# Tuning a minibinder against a DUF222 domain-containing protein

A tryptophan on one of the target's helices, together with a nearby methionine and alanine, offers a small nonpolar patch in a site rich in charged side chains. The target is a bacterial DUF222 domain-containing protein, and the binder is a helical miniprotein of 84 residues.

Target sequence: MDEELRNDLIRWIAEDDETRERLARDGSLFAGYHPEMEAVHRRNAARLREVLARVGWPGRALVGEDGASAAWRIVQHAIGEPALLRGCLPLLQAAAAEGDADPAEVAMLEDRIRVSEGRPQRYGTQYDWSDDGTAMVPMVGVEAPESLAERRAAVGLPPMVWRRPPPPGESPPADRAARQAEMEAWARRVGWR

Starting binder: MSREERFEEYKERILKLAKKEEFTEEDREEARRIIEEIADESEELLYLVKNALLEFMEGNLDVGSAANEVYLLFKKVLRERGFS

Predicted structure:
Amino acid sequence: MDEELRNDLIRWIAEDDETRERLARDGSLFAGYHPEMEAVHRRNAARLREVLARVGWPGRALVGEDGASAAWRIVQHAIGEPALLRGCLPLLQAAAAEGDADPAEVAMLEDRIRVSEGRPQRYGTQYDWSDDGTAMVPMVGVEAPESLAERRAAVGLPPMVWRRPPPPGESPPADRAARQAEMEAWARRVGWR
Amino acid sequence: MSREERFEEYKERILKLAKKEEFTEEDREEARRIIEEIADESEELLYLVKNALLEFMEGNLDVGSAANEVYLLFKKVLRERGFS
């Protein structure tokens, strides 16, 4: 157990949450990818890259359940750095195979990579607005839905919820085509597409 | 009460705390008590509720620190009980 690294990982992800809360309170969070959010995500990604170079994936044995989850969440949030997410997925898959990572967290990372690349999800864990703006539904779709329940159960996820209520006080983008085009341009610019 | 109804009841109680804009020490103590209650009842149920929270917090852009604090409490209880 590396207690210092564990505490660092937890503190780093707390900075992410704290930044998001502040920006949500002042009303600035929801105008695209906020530069302050991007800055904290990139800073944490840089911190994690140094950890990876030194010790490899910081799994349960090294940093405990909570430290490992914090590291996973840093990767999950580093959406502007595709190479980090893509590089960490096989490390997490190998760790989960040895009981050193949470298989549900690995599944969520796989889905995030897939939707960022415009590919259907494997586990149905990533949501976006429905076409009519009344619910949250799986982004980009889910591959082989007839066996989804089995795949989710195998990684410890609860039964699929195909339509979730919208977040309170939130509305879908006013111009969905323009938002989609902006997101696709960003994805190509950072290397997802 | 069925296992599915127990899951939905615990999920609802946990998400209520995870959605709070301000997460107090009293809320942390309540979250801890609920998580311990789930753990005493069923290890399987503990994982299911934890993963329902995980999907909630990573599926929403406006999730604040309360959700992460509750999620880390789940992980702490898992560690303390020797689960996983």

The binder faces that tryptophan, W72, and its surroundings mainly with helices 3 and 4. Each variant is compared with the parent, meaning the best design so far, and a change is carried forward only if it scores above that parent. All structures and outcomes here are computed predictions, untested by experiment.

## 1. K75Y

With K75Y, the modelled interface deteriorates sharply. In the parent, this helix 4 lysine forms salt bridges with the target's E65, D102 and E105 and a hydrogen bond with its S69. Tyrosine brings a bulky, uncharged ring to that acidic cluster, a likely mismatch, although the variant cannot be placed reliably enough to read its contacts.

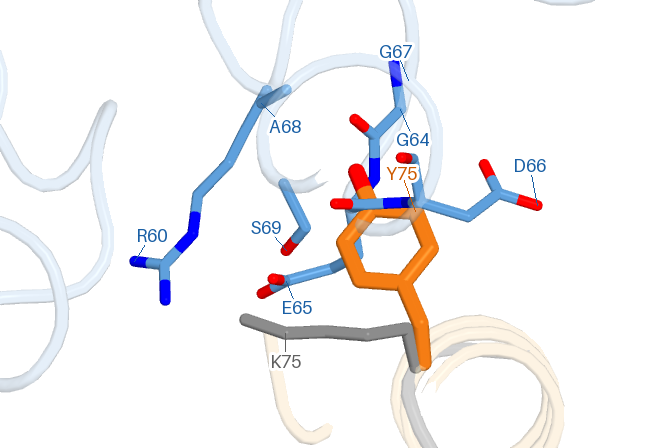
K75Y laid onto the parent's pose, with the old side chain in gray, the new one in orange and target residues, including R60, E65, D66 and S69, in blue. The close-ups each come from a single predicted structure, whose polar contacts are dashed; a bond that most other predictions lack is treated as absent in the text.

## 2. Y47T

Y47T, in helix 3, scores far below the parent. The tyrosine only grazes the target's G156, and threonine finds no lasting partner. However, the binder shifts, losing the salt bridge from its K50 to target D102 and the hydrogen bond from its N51 to target G156. That rearrangement may matter more than the local contact.

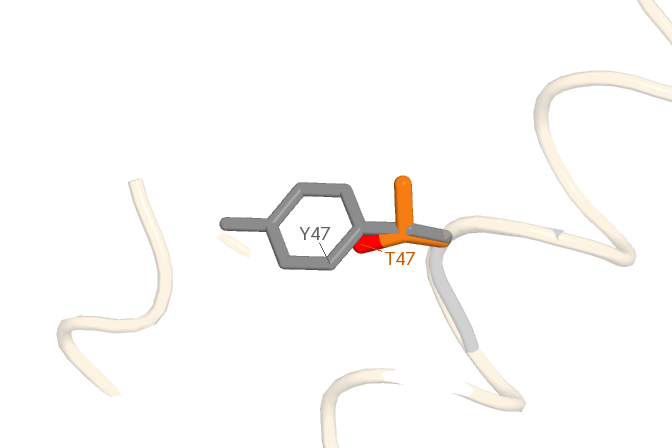
Y47T with the parent laid onto the new pose and no target residue near enough to draw.

## 3. E21H

E21H is predicted to weaken binding greatly. This binder loop residue makes a backbone hydrogen bond to the target's R25, while the histidine variant has no dependable pose. A backbone bond need not depend on the side chain, so the contacts leave the loss unexplained.

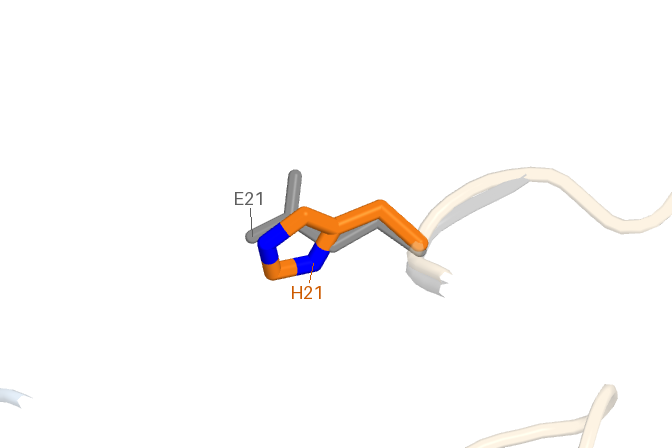
E21H laid onto the parent's pose, with no target residue within drawing range.

## 4. N51S

The helix 3 change N51S falls far below the parent. Asparagine donates a hydrogen bond to the backbone of the target's G156. Serine also bonds there and rests against target L157, so no missing bond explains the result. Perhaps the longer amide gives a better fit against this target loop.

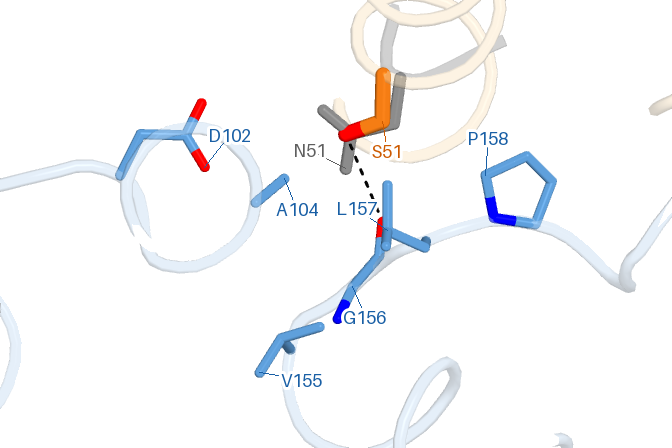
N51S beside target residues D102, A104 and V155 to P158.

## 5. E58G

The modelled interface improves with E58G. In helix 3, the glutamate lies against the target's W72 and M108, forms salt bridges with R73 and R112, and hydrogen bonds to H77. Glycine retains only a backbone hydrogen bond to target R112.

Attractive contacts can carry hidden costs: fitting a carboxylate here may crowd the interface or strip too much water from the charge. E58G is carried forward.

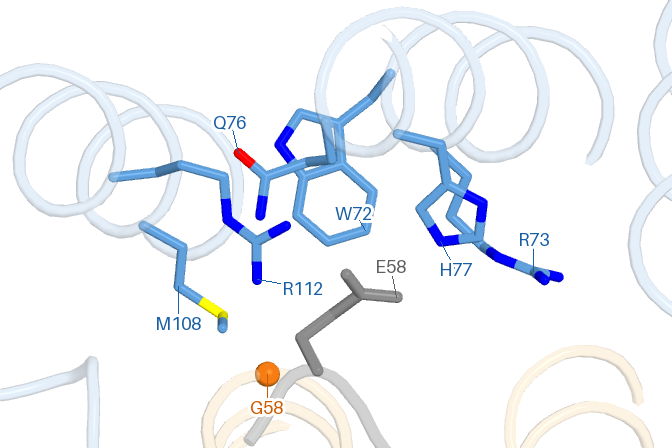
E58G among target residues W72, R73, H77, M108 and R112.

## 6. Y47T

Made on the parent that carries G58, Y47T scores above it. Here the tyrosine has no persistent target contact, and threonine just brushes the target's G156, too little to explain the gain. The same change was strongly unfavorable in variant 2, so its effect depends on the background, possibly because G58 lets helix 3 settle differently. The parent now carries E58G and Y47T.

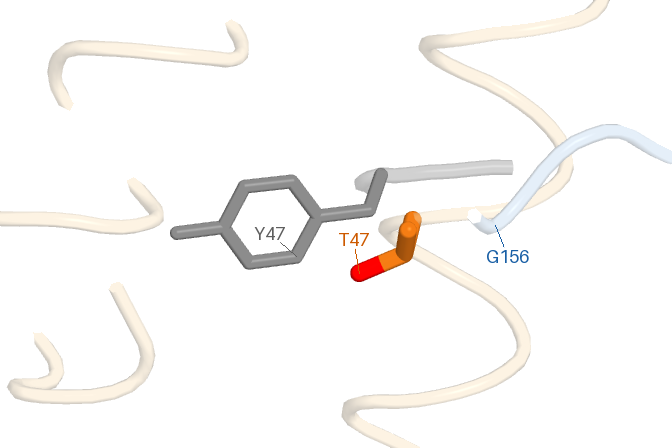
Y47T next to the target's G156.

## 7. A52S

A52S leaves the modelled interface about as it was. Alanine and serine at this helix 3 position both skim the target's P158, and the added hydroxyl appears to find no partner. The parent keeps alanine.

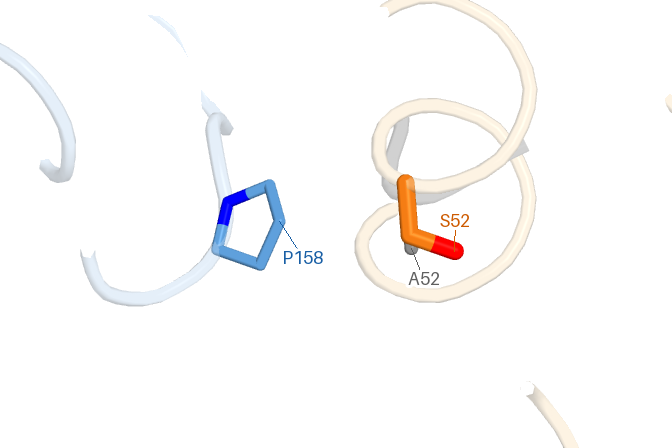
A52S next to the target's P158.

## 8. G58S

G58S scores about level with the parent. Glycine makes glancing contact with the target's M108, and serine extends that light touch to R112, T125 and Q126. Together with variant 5, this suggests that the position suits small, neutral residues generally. Glycine stays.

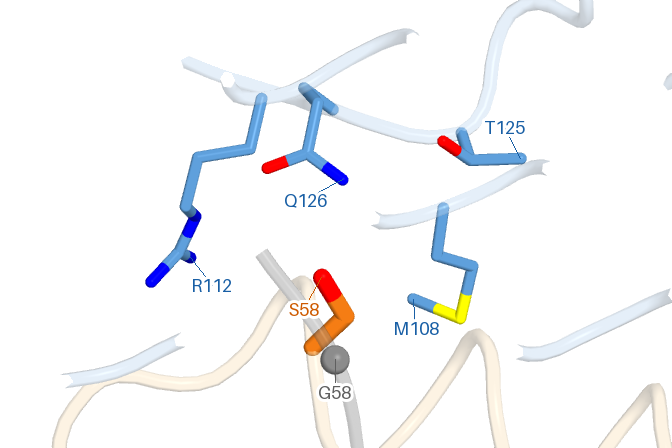
G58S with target residues M108, R112, T125 and Q126.

## 9. L48E

L48E is predicted to weaken binding. The helix 3 leucine sits against the target's P158, whereas glutamate holds no stable contact, and the binder's F7 also loses its hold on that proline. A proline ring offers a nonpolar surface, which probably suits leucine better than a charged group that prefers water.

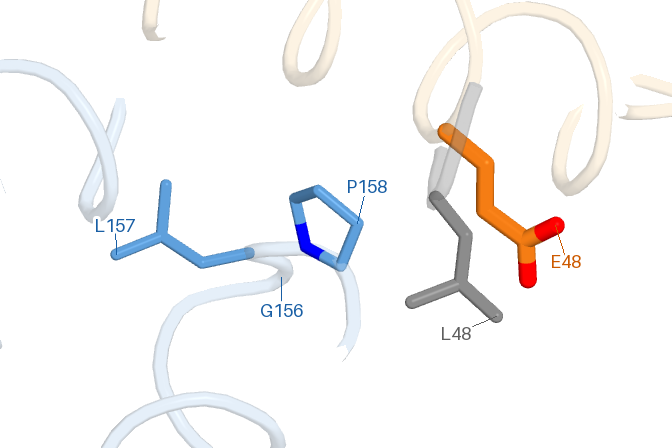
L48E beside target residues G156, L157 and P158.

## 10. L78K

L78K makes little difference to predicted binding. Neither leucine nor lysine at this helix 4 position engages the target consistently, which likely explains why so different a side chain is tolerated. The change is not kept.

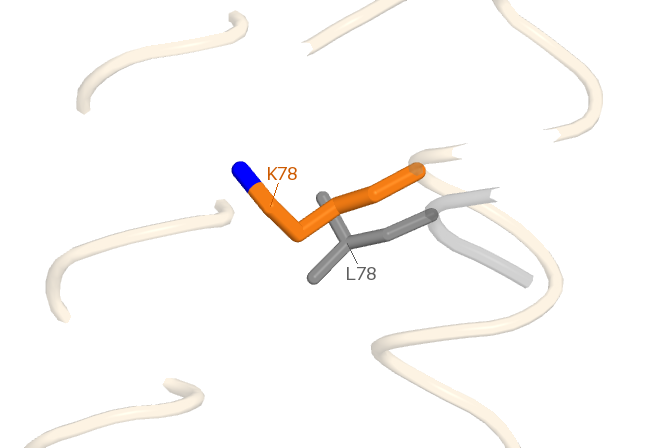
L78K, with no target residue close enough to appear.

## 11. K75D

K75D scores far below the parent. The lysine's salt bridges to target E65, D102 and E105 disappear, and aspartate puts a negative charge close to E65. Farther away, the binder's L48 loses contact with target P158. Repulsion at the acidic cluster plausibly disturbs the wider interface.

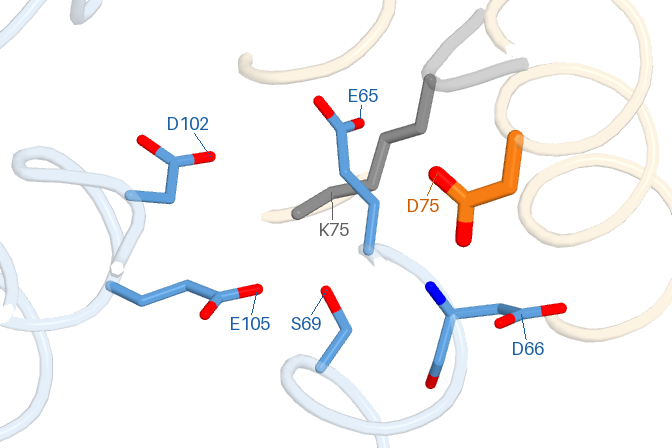
K75D with target residues E65, D66, S69, D102 and E105.

## 12. K75R

Predicted binding is essentially unchanged by K75R. Arginine reproduces the lysine's salt bridges to target E65, D102 and E105, and likewise lies near the target's positive R60. Charge therefore seems more important here than the exact shape of the group carrying it. Lysine remains in the parent.

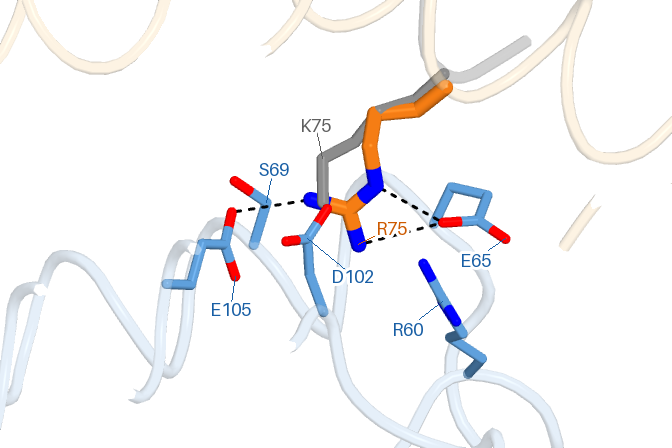
K75R with target residues R60, E65, S69, D102 and E105.

## 13. K75E

The modelled interface deteriorates severely with K75E. Glutamate gives up the lysine's salt bridges and faces like charges on the target's E65 and E105, while binder L48 again parts from target P158. Being longer than aspartate brings no rescue, which points to the negative charge as their shared problem.

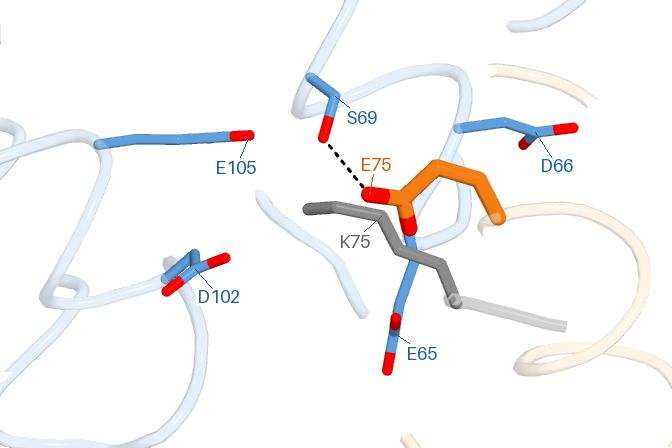
K75E among target residues E65, D66, S69, D102 and E105.

## 14. N51D

N51D is expected to weaken binding substantially. Aspartate still lies against the target's G156 and L157, but loses the hydrogen bond to the G156 backbone and brings a negative charge near target D102. It resembles asparagine in shape yet lacks the amide's hydrogen bond donor. Since serine also fared poorly, this position seems to need both the reach and the chemistry of asparagine.

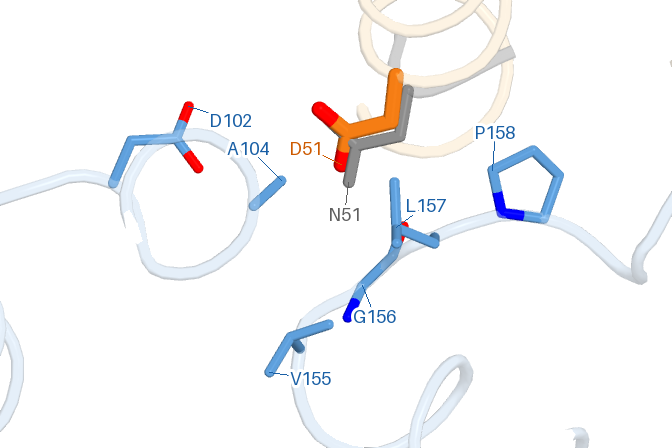
N51D beside target residues D102, A104, G156 and L157.

## 15. L54I

L54I scores below the parent. From helix 3, leucine nestles among the target's W72, A104, E105 and M108, while isoleucine keeps only W72 and M108. The two side chains are equal in size, but isoleucine branches closer to the backbone and probably fills this patch less completely.

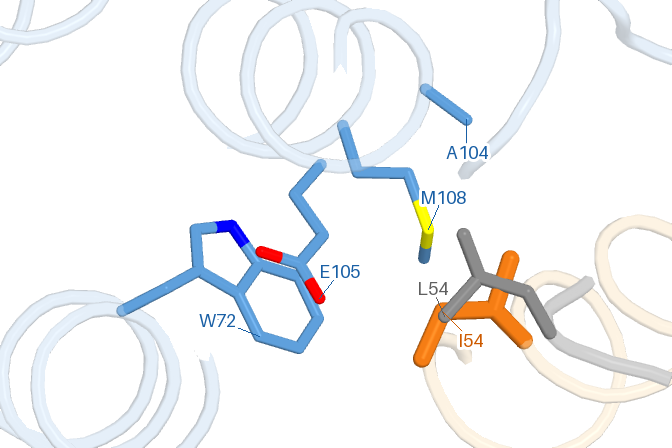
L54I among target residues W72, A104, E105 and M108.

## 16. G59L

G59L is predicted to strengthen binding. Glycine, near the end of helix 3, hardly reaches the target's M108, whereas leucine lies against target Y127 and R164. The following binder loop also gains contacts: L61 meets target F30 and makes a backbone hydrogen bond to target E170, and D62 meets target A24.

Leucine likely covers unused surface on the aromatic ring and the arginine's hydrocarbon stem, and may help seat the loop. G59L joins the parent.

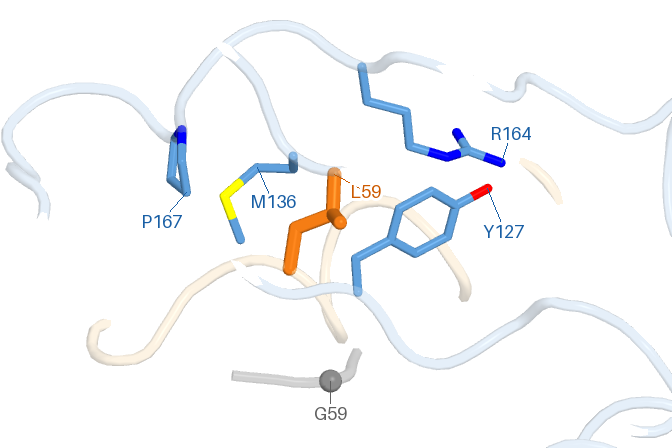
G59L with the parent laid onto the new pose, showing target residues Y127, M136, R164 and P167.

## 17. K75N

With K75N, the modelled interface deteriorates. Asparagine still touches the target's E65 but cannot replace the salt bridges to E65, D102 and E105. The drop is smaller than those seen with acidic residues on an earlier parent, consistent with losing attraction without adding repulsion. Lysine is retained.

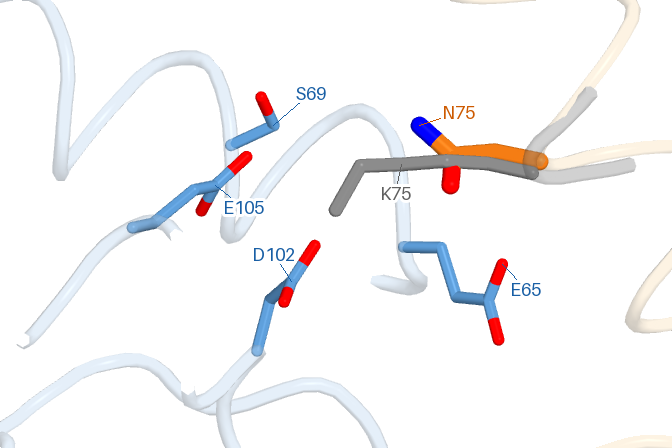
K75N with target residues E65, S69, D102 and E105.

## The resulting design

The best design is variant 16, which combines Y47T, E58G and G59L. It scores far above the starting binder, and its interface is predicted with confidence.

Final binder: MSREERFEEYKERILKLAKKEEFTEEDREEARRIIEEIADESEELLTLVKNALLEFMGLNLDVGSAANEVYLLFKKVLRERGFS

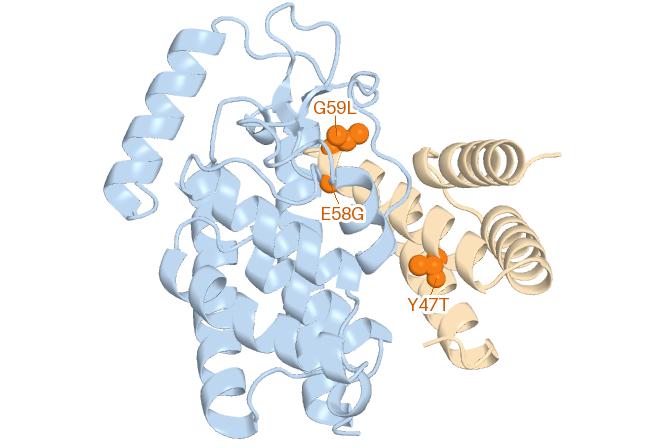
The whole final complex, with the target in pale blue, the binder in pale orange and the changes Y47T, E58G and G59L marked by orange spheres.

## What this target wants from a binder

The predictions favor a long, positive side chain at binder position 75, either lysine or arginine, facing the target's E65, D102 and E105. Asparagine scores lower there, and tyrosine and the acidic residues score far lower.

Along binder helix 3, they favor leucine at 48 against target P158, asparagine at 51 bonded to the backbone of target G156, and leucine at 54 on the patch around target W72. Glutamate at 48, serine or aspartate at 51 and isoleucine at 54 are best avoided. The neighboring positions 58 and 59 have contrasting preferences: glycine or serine suits 58, despite the salt bridges glutamate can make, while 59 benefits from a leucine that reaches target Y127 and R164.

Elsewhere on the binder, threonine at 47 is favored with G58 but strongly disfavored with E58. Glutamate is preferred to histidine at 21, for reasons that remain unclear. Positions 52 and 78 tolerate the changes tried, and the modelled interface appears to rest mainly on the close fit of helix 3 and the positive charge at 75.